Shaping a minibinder against a LexA repressor DNA-binding domain-containing protein

The starting design is a 78-residue minibinder that sets two helices against its target, a LexA repressor DNA-binding domain-containing protein from the FCB group of bacteria.

Target sequence: MATTLSEDEKTILRYMIDLEDRGSEWPPARRIVTGTAIGSLRVEALLSTLALRGFVAAHPNLDEDPRYSVTSSGRQTLFKGGS

Starting binder: QSEEEEEEKERMLQFLLRRTEKFIKKLAKMIKDRDEDGDDDDEEEEEDEKEAFDMFKRTYDALKIRLERARRRRAAAA

The two are predicted to dock like this:
């Protein structure tokens, strides 16, 4: 089923939500890599997929180092499925 | 308002498409270089690279479709 979240997708979303809830700025991919211990290429692929599905918003940067935030849909789909 | 949201979505789709293409090219080169060396026993890394490539490829194809639809919709409205 292509509509469910993988465990790595959940881990990424939880980490990003935790940062936002602490008042941190939206993270770039490299911060998510460090914080989740998921491989860099896999994080980039999952973030692109999550953005395509509307669960994450990508915010372009002049240096092409985009920052990512979790959408309402992303929060909803994560909590609906587990907590 | 609605038009501004559609423009922002199109801009984000275009950005994602470009970024995904960049990663696809990078991974294709990494996989090609690994095949040419022939002696790499790191099978977990190879599987991870091929899995990421497949994920990016699928995302790229979906992004192209969505971007094309968004552009046609805006052209029809003009």

Both binder helices meet the helical target surface from Leu41 to Leu52, and the first also reaches strand residue Ala58 and loop residue Pro66. The interface is largely hydrophobic, with salt bridges from binder Arg19 to target Glu44 and from binder Glu51 to target Arg42. Every structure and binding call here comes from prediction, not measurement. Each candidate makes swaps in the binder and is compared with the baseline, the best design so far.

The first candidate combines Arg18Val, Phe23Asn, Leu27Lys and Met55Leu. Arg18 has no steady partner, Phe23 lies against target Leu41 and Glu44, Leu27 against Leu41, and Met55 against Ala45 and Leu46. The predicted effect on binding is strongly negative. Lys27 and Leu55 keep their predecessors' partners, but Asn23 loses target Leu41, as does binder Met30, and the Glu51 bridge breaks. Stripping hydrophobic cover from Leu41 is a plausible cause.

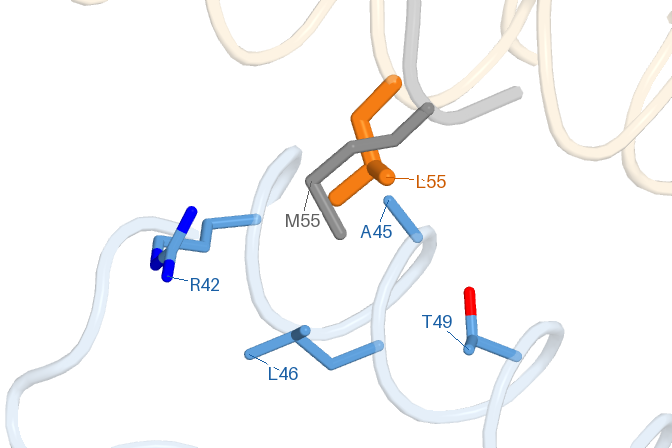
Met55Leu near target Arg42, Ala45, Leu46 and Thr49, with the old side chain gray, the new one orange and target residues blue. Throughout, dashed lines are the polar contacts of just the one model drawn; only those that persist from model to model count as bonds in the text.

The next candidate pairs Phe23Tyr with Ala52Leu. Phe23 rests on target Leu41 and Glu44, while binder Ala52 only grazes Leu41 and Ala45. Predicted binding is improved, and this becomes the baseline. Tyr23 keeps the ring's contacts and adds a hydrogen bond to target Glu44. Binder Leu52 settles against target Leu41 and Arg42, although Leu27 slips from Leu41. The added hydroxyl and the better-filled gap could each help.

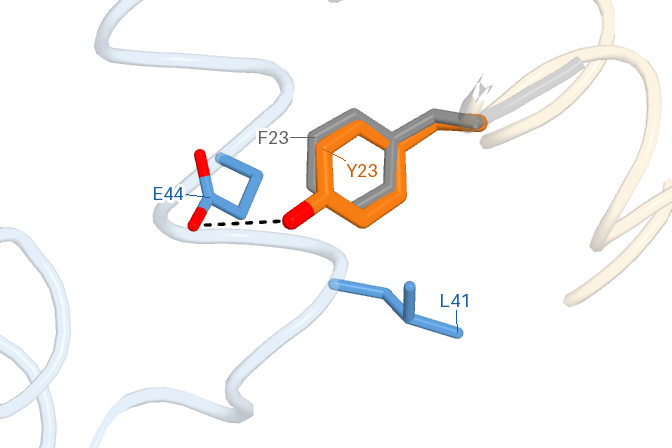
Phe23Tyr with target Leu41 and Glu44.

Now take Phe56Leu and Thr59Tyr. Phe56 covers target Glu44 and Ala45, and Thr59 touches Ser48 and Leu52 while hydrogen-bonding to Thr49. Modelled affinity worsens sharply. No reliable binding arrangement emerges, so there are no new contacts to read. Leucine may underfill one site, or tyrosine may crowd the other.

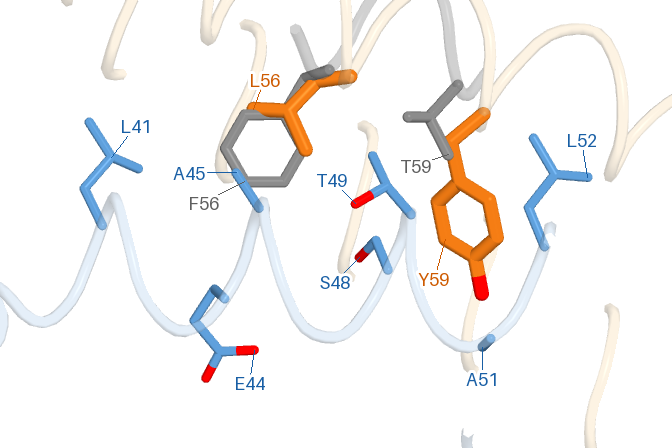
Thr59Tyr and Phe56Leu with target Glu44, Ala45, Ser48, Thr49 and Leu52.

Met12Tyr and Leu52Trp replace the methionine beside target Ala58 and the leucine against target Leu41 and Arg42. The computed effect on binding is negative. Both rings keep those partners, and Tyr12 adds a hydrogen bond to the Ala58 backbone. Binder Phe56 gains target Ser48, while Phe15 loses Ala58. The contacts explain little, though the extra bulk may shift the fit.

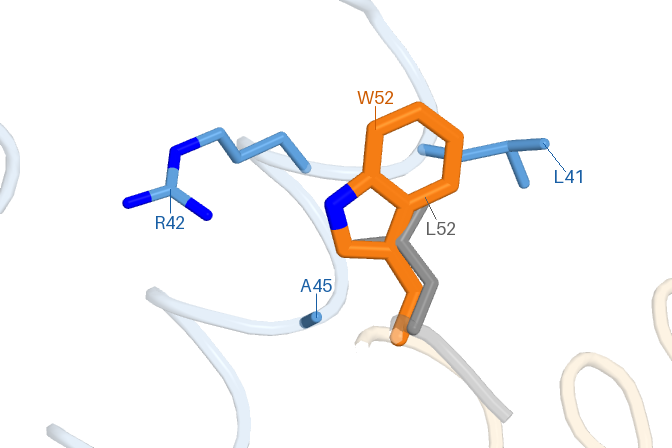
Leu52Trp with target Leu41, Arg42 and Ala45.

Another candidate carries Arg19His, Tyr23Leu, Thr59Val and Arg66Gln. Arg19 bridges to target Glu44, touches Pro66 and hydrogen-bonds to Tyr68. Tyr23 holds target Leu41 and Glu44, Thr59 meets Ser48, Thr49 and Leu52, and Arg66 lies along target Leu52, bonding to its backbone. Binding is predicted to be impaired. His19 offers Glu44 a hydrogen bond in place of the bridge, Leu23 loses Leu41 and its hydrogen bond, Val59 touches Ser48 and Thr49, and Gln66 only skims Leu52. The looser hold around target Glu44 and Leu41 may be responsible.

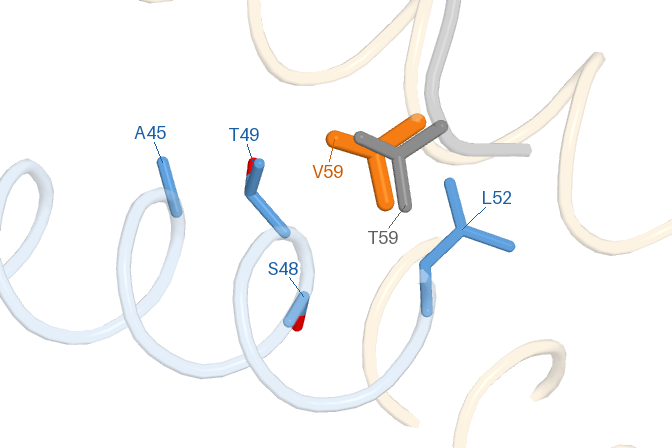
Thr59Val with target Ala45, Ser48, Thr49 and Leu52.

Consider Leu27Glu, Glu51Tyr, Met55Arg and Phe56Ser. Leu27 brushes target Leu41, Glu51 pairs with Arg42, and Met55 and Phe56 together cover Glu44, Ala45 and Leu46. Expected affinity falls steeply. The binder cannot be placed with confidence. Arginine and serine probably make poor partners for the nonpolar patch at target Ala45 and Leu46, though the other swaps may contribute.

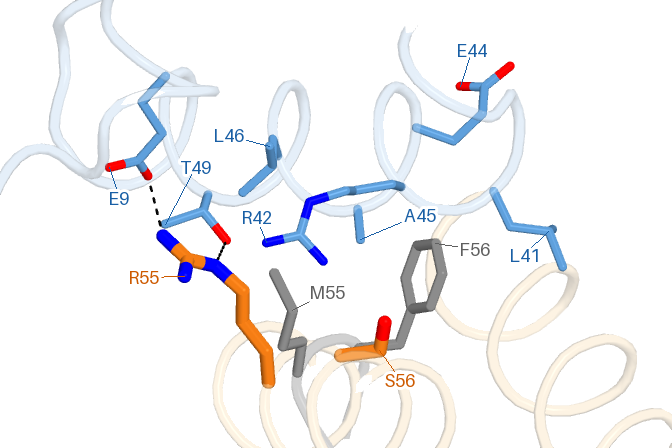
Met55Arg and Phe56Ser with target Arg42, Glu44, Ala45 and Leu46.

Glu51Ile, Met55Leu and Phe56Val alter the bridge to target Arg42 and the same cover over Glu44, Ala45 and Leu46. The predicted effect on binding is strongly negative. Ile51 finds no steady partner, Leu55 only grazes target Leu46 and Thr49, and Val56 hardly reaches Ala45, although binder Leu27 regains Leu41. Being hydrophobic is apparently not enough here, and reach and shape seem to matter too.

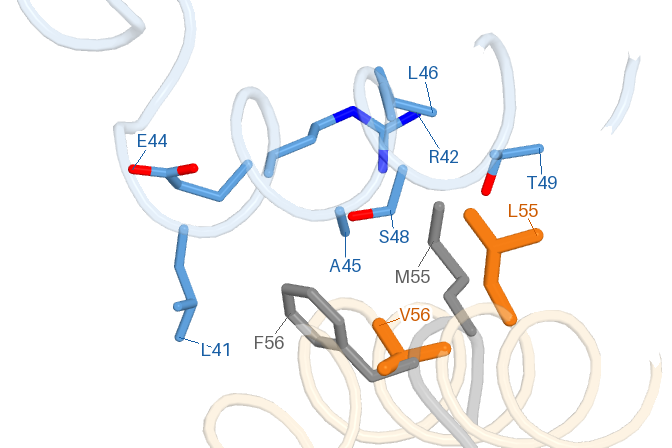
Met55Leu and Phe56Val with target Glu44, Ala45, Leu46 and Thr49.

Next come Phe15Lys, Arg19Lys, Tyr23Lys and Ala62Gln. Phe15 sits on target Ala58, Pro60 and Pro66, Arg19 engages Glu44, Pro66 and Tyr68, Tyr23 spans Leu41 and Glu44, and Ala62 meets target Leu52. Modelled binding is severely impaired. No dependable complex forms. Flexible lysines are likely poor substitutes for rings on nonpolar surfaces, and clustering them may add charge repulsion.

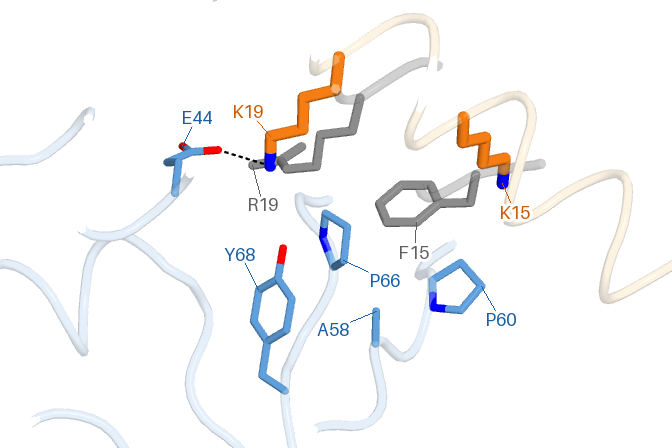
Phe15Lys and Arg19Lys with target Glu44, Ala58, Pro60, Pro66 and Tyr68.

Glu47Ala, Asp48Glu and Arg66Lys change two acids without steady target contact and the arginine that lies along target Leu52 and bonds to its backbone. Predicted affinity improves, and all three swaps enter the baseline. Ala47 stays clear of the target, Lys66 preserves the arginine's interactions, and Glu48, a carbon longer than aspartate, forms a salt bridge with target Arg42. That bridge is the visible gain, but nothing isolates it as the cause.

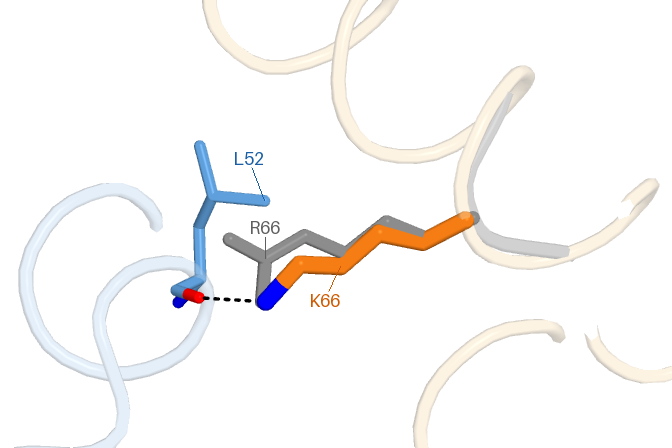
Arg66Lys with target Leu52.

The following candidate has Met12Glu, Arg19Glu and Phe56Met. Met12 touches target Ala57 and Ala58, Arg19 bridges to Glu44 and rests on Pro66, and Phe56 covers Glu44 and Ala45. The computed effect on binding is strongly negative. Glu12 keeps only a hydrogen bond to the Ala58 backbone, Glu19 disengages, and Met56 retains just Ala45. An acid facing target Glu44 probably turns attraction into repulsion, compounding the loss of the ring.

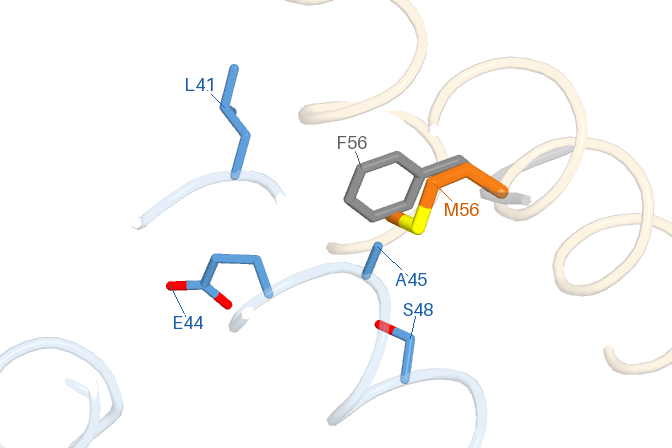
Phe56Met with target Leu41, Glu44, Ala45 and Ser48.

Now combine Met12Gln, Asp37Ala, Thr59Val and Leu63Ala. Met12 lies against target Ala57 and Ala58, Asp37 has no steady partner, Thr59 touches Ser48 and Leu52 and bonds to Thr49, and Leu63 meets target Leu52. Binding is predicted to be improved, so the baseline takes on this set. Gln12 keeps both alanines and hydrogen-bonds to the Ala58 backbone, while Ala37 remains out of contact. Val59 fits against target Ser48, Thr49 and Leu52. Ala63 largely withdraws, and binder Leu16 gains target Ser48 and Leu52, perhaps because the smaller residue lets the helices settle. Thr59Val also appeared in a losing candidate, so its own contribution is uncertain.

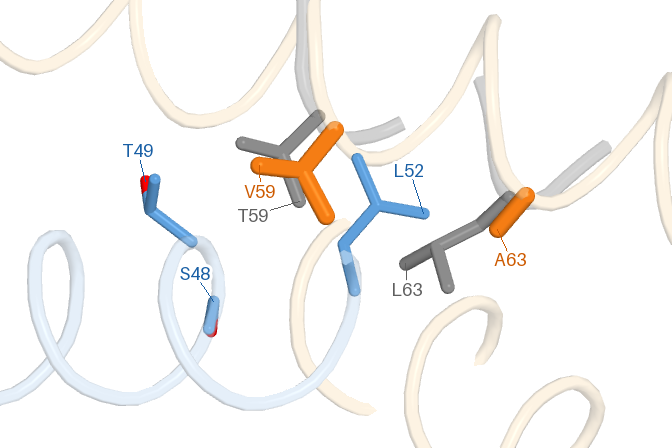
Thr59Val and Leu63Ala with target Ser48, Thr49 and Leu52.

Gln12Arg, Phe15Gly, Met30Leu and Glu48Arg come next. Gln12 holds target Ala57 and Ala58, Phe15 covers Ala58 and Pro66, Met30 reaches Leu41, and Glu48 pairs with Arg42. Modelled affinity worsens. Arg12 and Leu30 make only glancing contact, Gly15 and Arg48 make none that persists, and binder Arg19 loses its bridge to target Glu44. Glycine removes the ring and tends to destabilize helices, which may loosen this end of the interface.

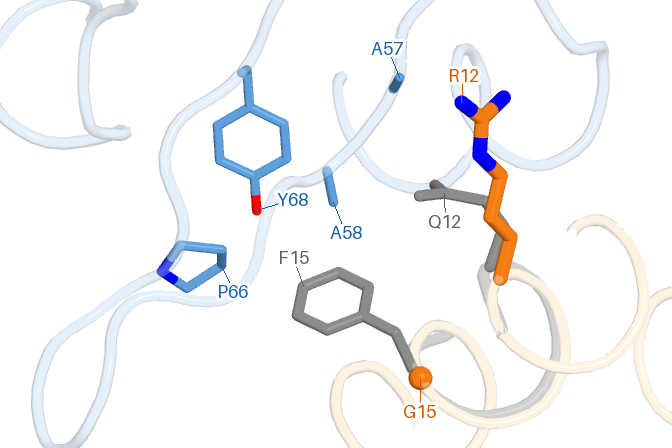
Phe15Gly and Gln12Arg with target Ala57, Ala58, Pro66 and Tyr68.

Glu48Leu and Glu51Ala replace the binder glutamates that bridge to target Arg42. The predicted effect on binding is about neutral, and the baseline stands. Neither new residue contacts the target steadily. These bridges therefore seem dispensable, perhaps because water competes well for such charges. This also cautions against crediting the earlier gain to Glu48.

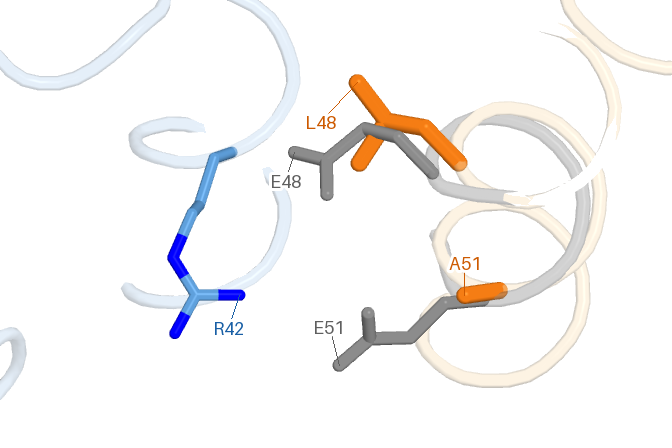
Glu48Leu and Glu51Ala with target Arg42.

Another candidate joins Phe15Leu, Arg19Phe, Glu48Leu and Lys66Glu. Phe15 touches target Ala58 and Pro66, Arg19 engages Glu44 and Pro66, Glu48 pairs with Arg42, and Lys66 leans on target Leu52. Computed binding is impaired. Leu15 shifts to target Pro60, Phe19 touches Glu44 without a complementary charge, and Leu48 and Glu66 have no steady partners. Since Glu48Leu was just tolerated, the cost more likely lies with the other swaps, which among them uncover target Pro66 and break the Glu44 bridge.

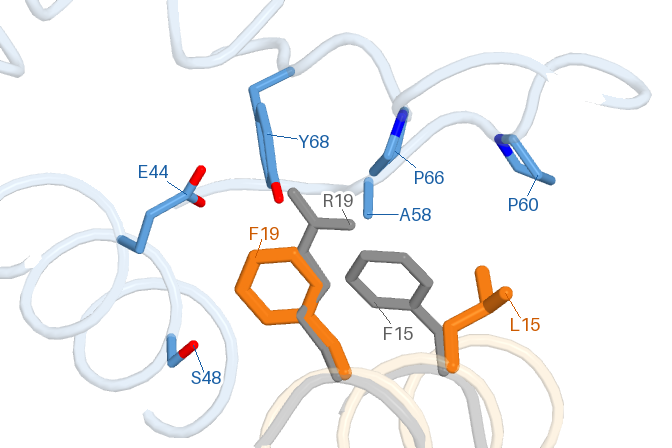
Phe15Leu and Arg19Phe with target Glu44, Ala58, Pro60 and Pro66.

Leu27Asn and Met30Arg both concern target Leu41, which Leu27 brushes and Met30 rests against. Expected affinity declines. Both new residues only skim Leu41, and binder Lys26 loses its contact there as well. This leucine appears to prefer nonpolar neighbors.

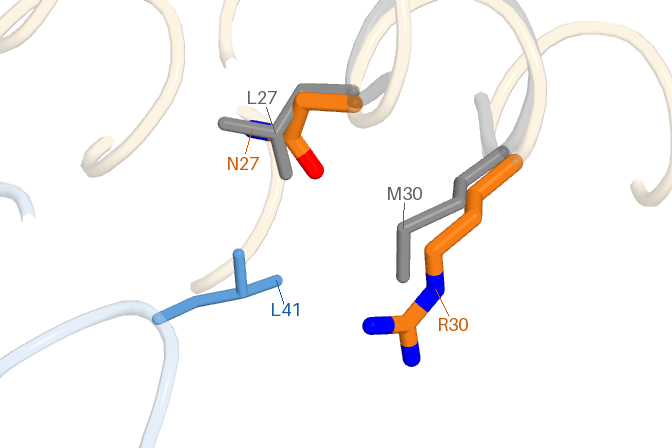
Met30Arg and Leu27Asn with target Leu41.

Gln12Val and Leu52Tyr replace the glutamine at target Ala57 and Ala58 and the leucine against target Leu41 and Arg42. The predicted effect on binding is negative. Val12 loses the strand. Tyr52 keeps its partners, but binder Lys26 and Met30 leave target Leu41 and the Glu48 bridge breaks. As with tryptophan, a ring here may be too bulky, though neither ring was tried alone.

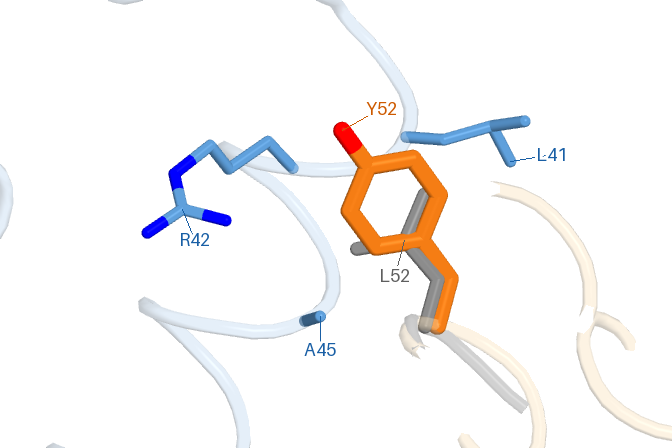
Leu52Tyr with target Leu41, Arg42 and Ala45.

The best design overall carries Met12Gln, Phe23Tyr, Asp37Ala, Glu47Ala, Asp48Glu, Ala52Leu, Thr59Val, Leu63Ala and Arg66Lys. It is predicted to bind far better than the start, with a confidently modelled interface.

Final binder: QSEEEEEEKERQLQFLLRRTEKYIKKLAKMIKDRDEAGDDDDEEEEAEEKELFDMFKRVYDAAKIKLERARRRRAAAA

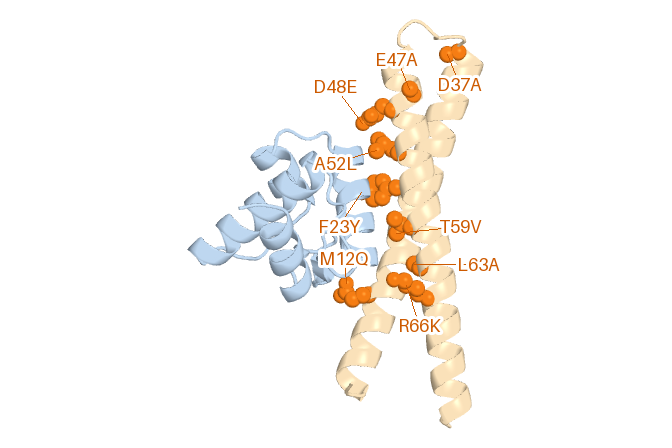
The whole final complex, with the target pale blue, the binder pale orange and side chains that differ from the start as orange spheres.

The predictions favor a close-fitting hydrophobic center, although grouped swaps leave individual contributions uncertain. Binder Met55 and Phe56 cover the patch around target Ala45, and every candidate altering either fares far worse. Target Leu41 suits Tyr23, Met30 and a medium-sized aliphatic residue at binder position 52. Around target Leu52, the favored set is Leu16, compact residues at 59, 62 and 63, and lysine at 66.

Toward the strand and loop, the predictions favor Phe15 over target Ala58 and Pro66, with Gln12 both touching the strand and bonding to its backbone. Target Glu44 is best served by the charge of Arg19 and the hydroxyl of Tyr23, whereas the bridges to target Arg42 look optional. The predictions argue against polar replacements around target Leu41 and Ala45, bulky rings at binder positions 52 and 59, an acid at 19, and giving up the ring at 15, 23 or 56.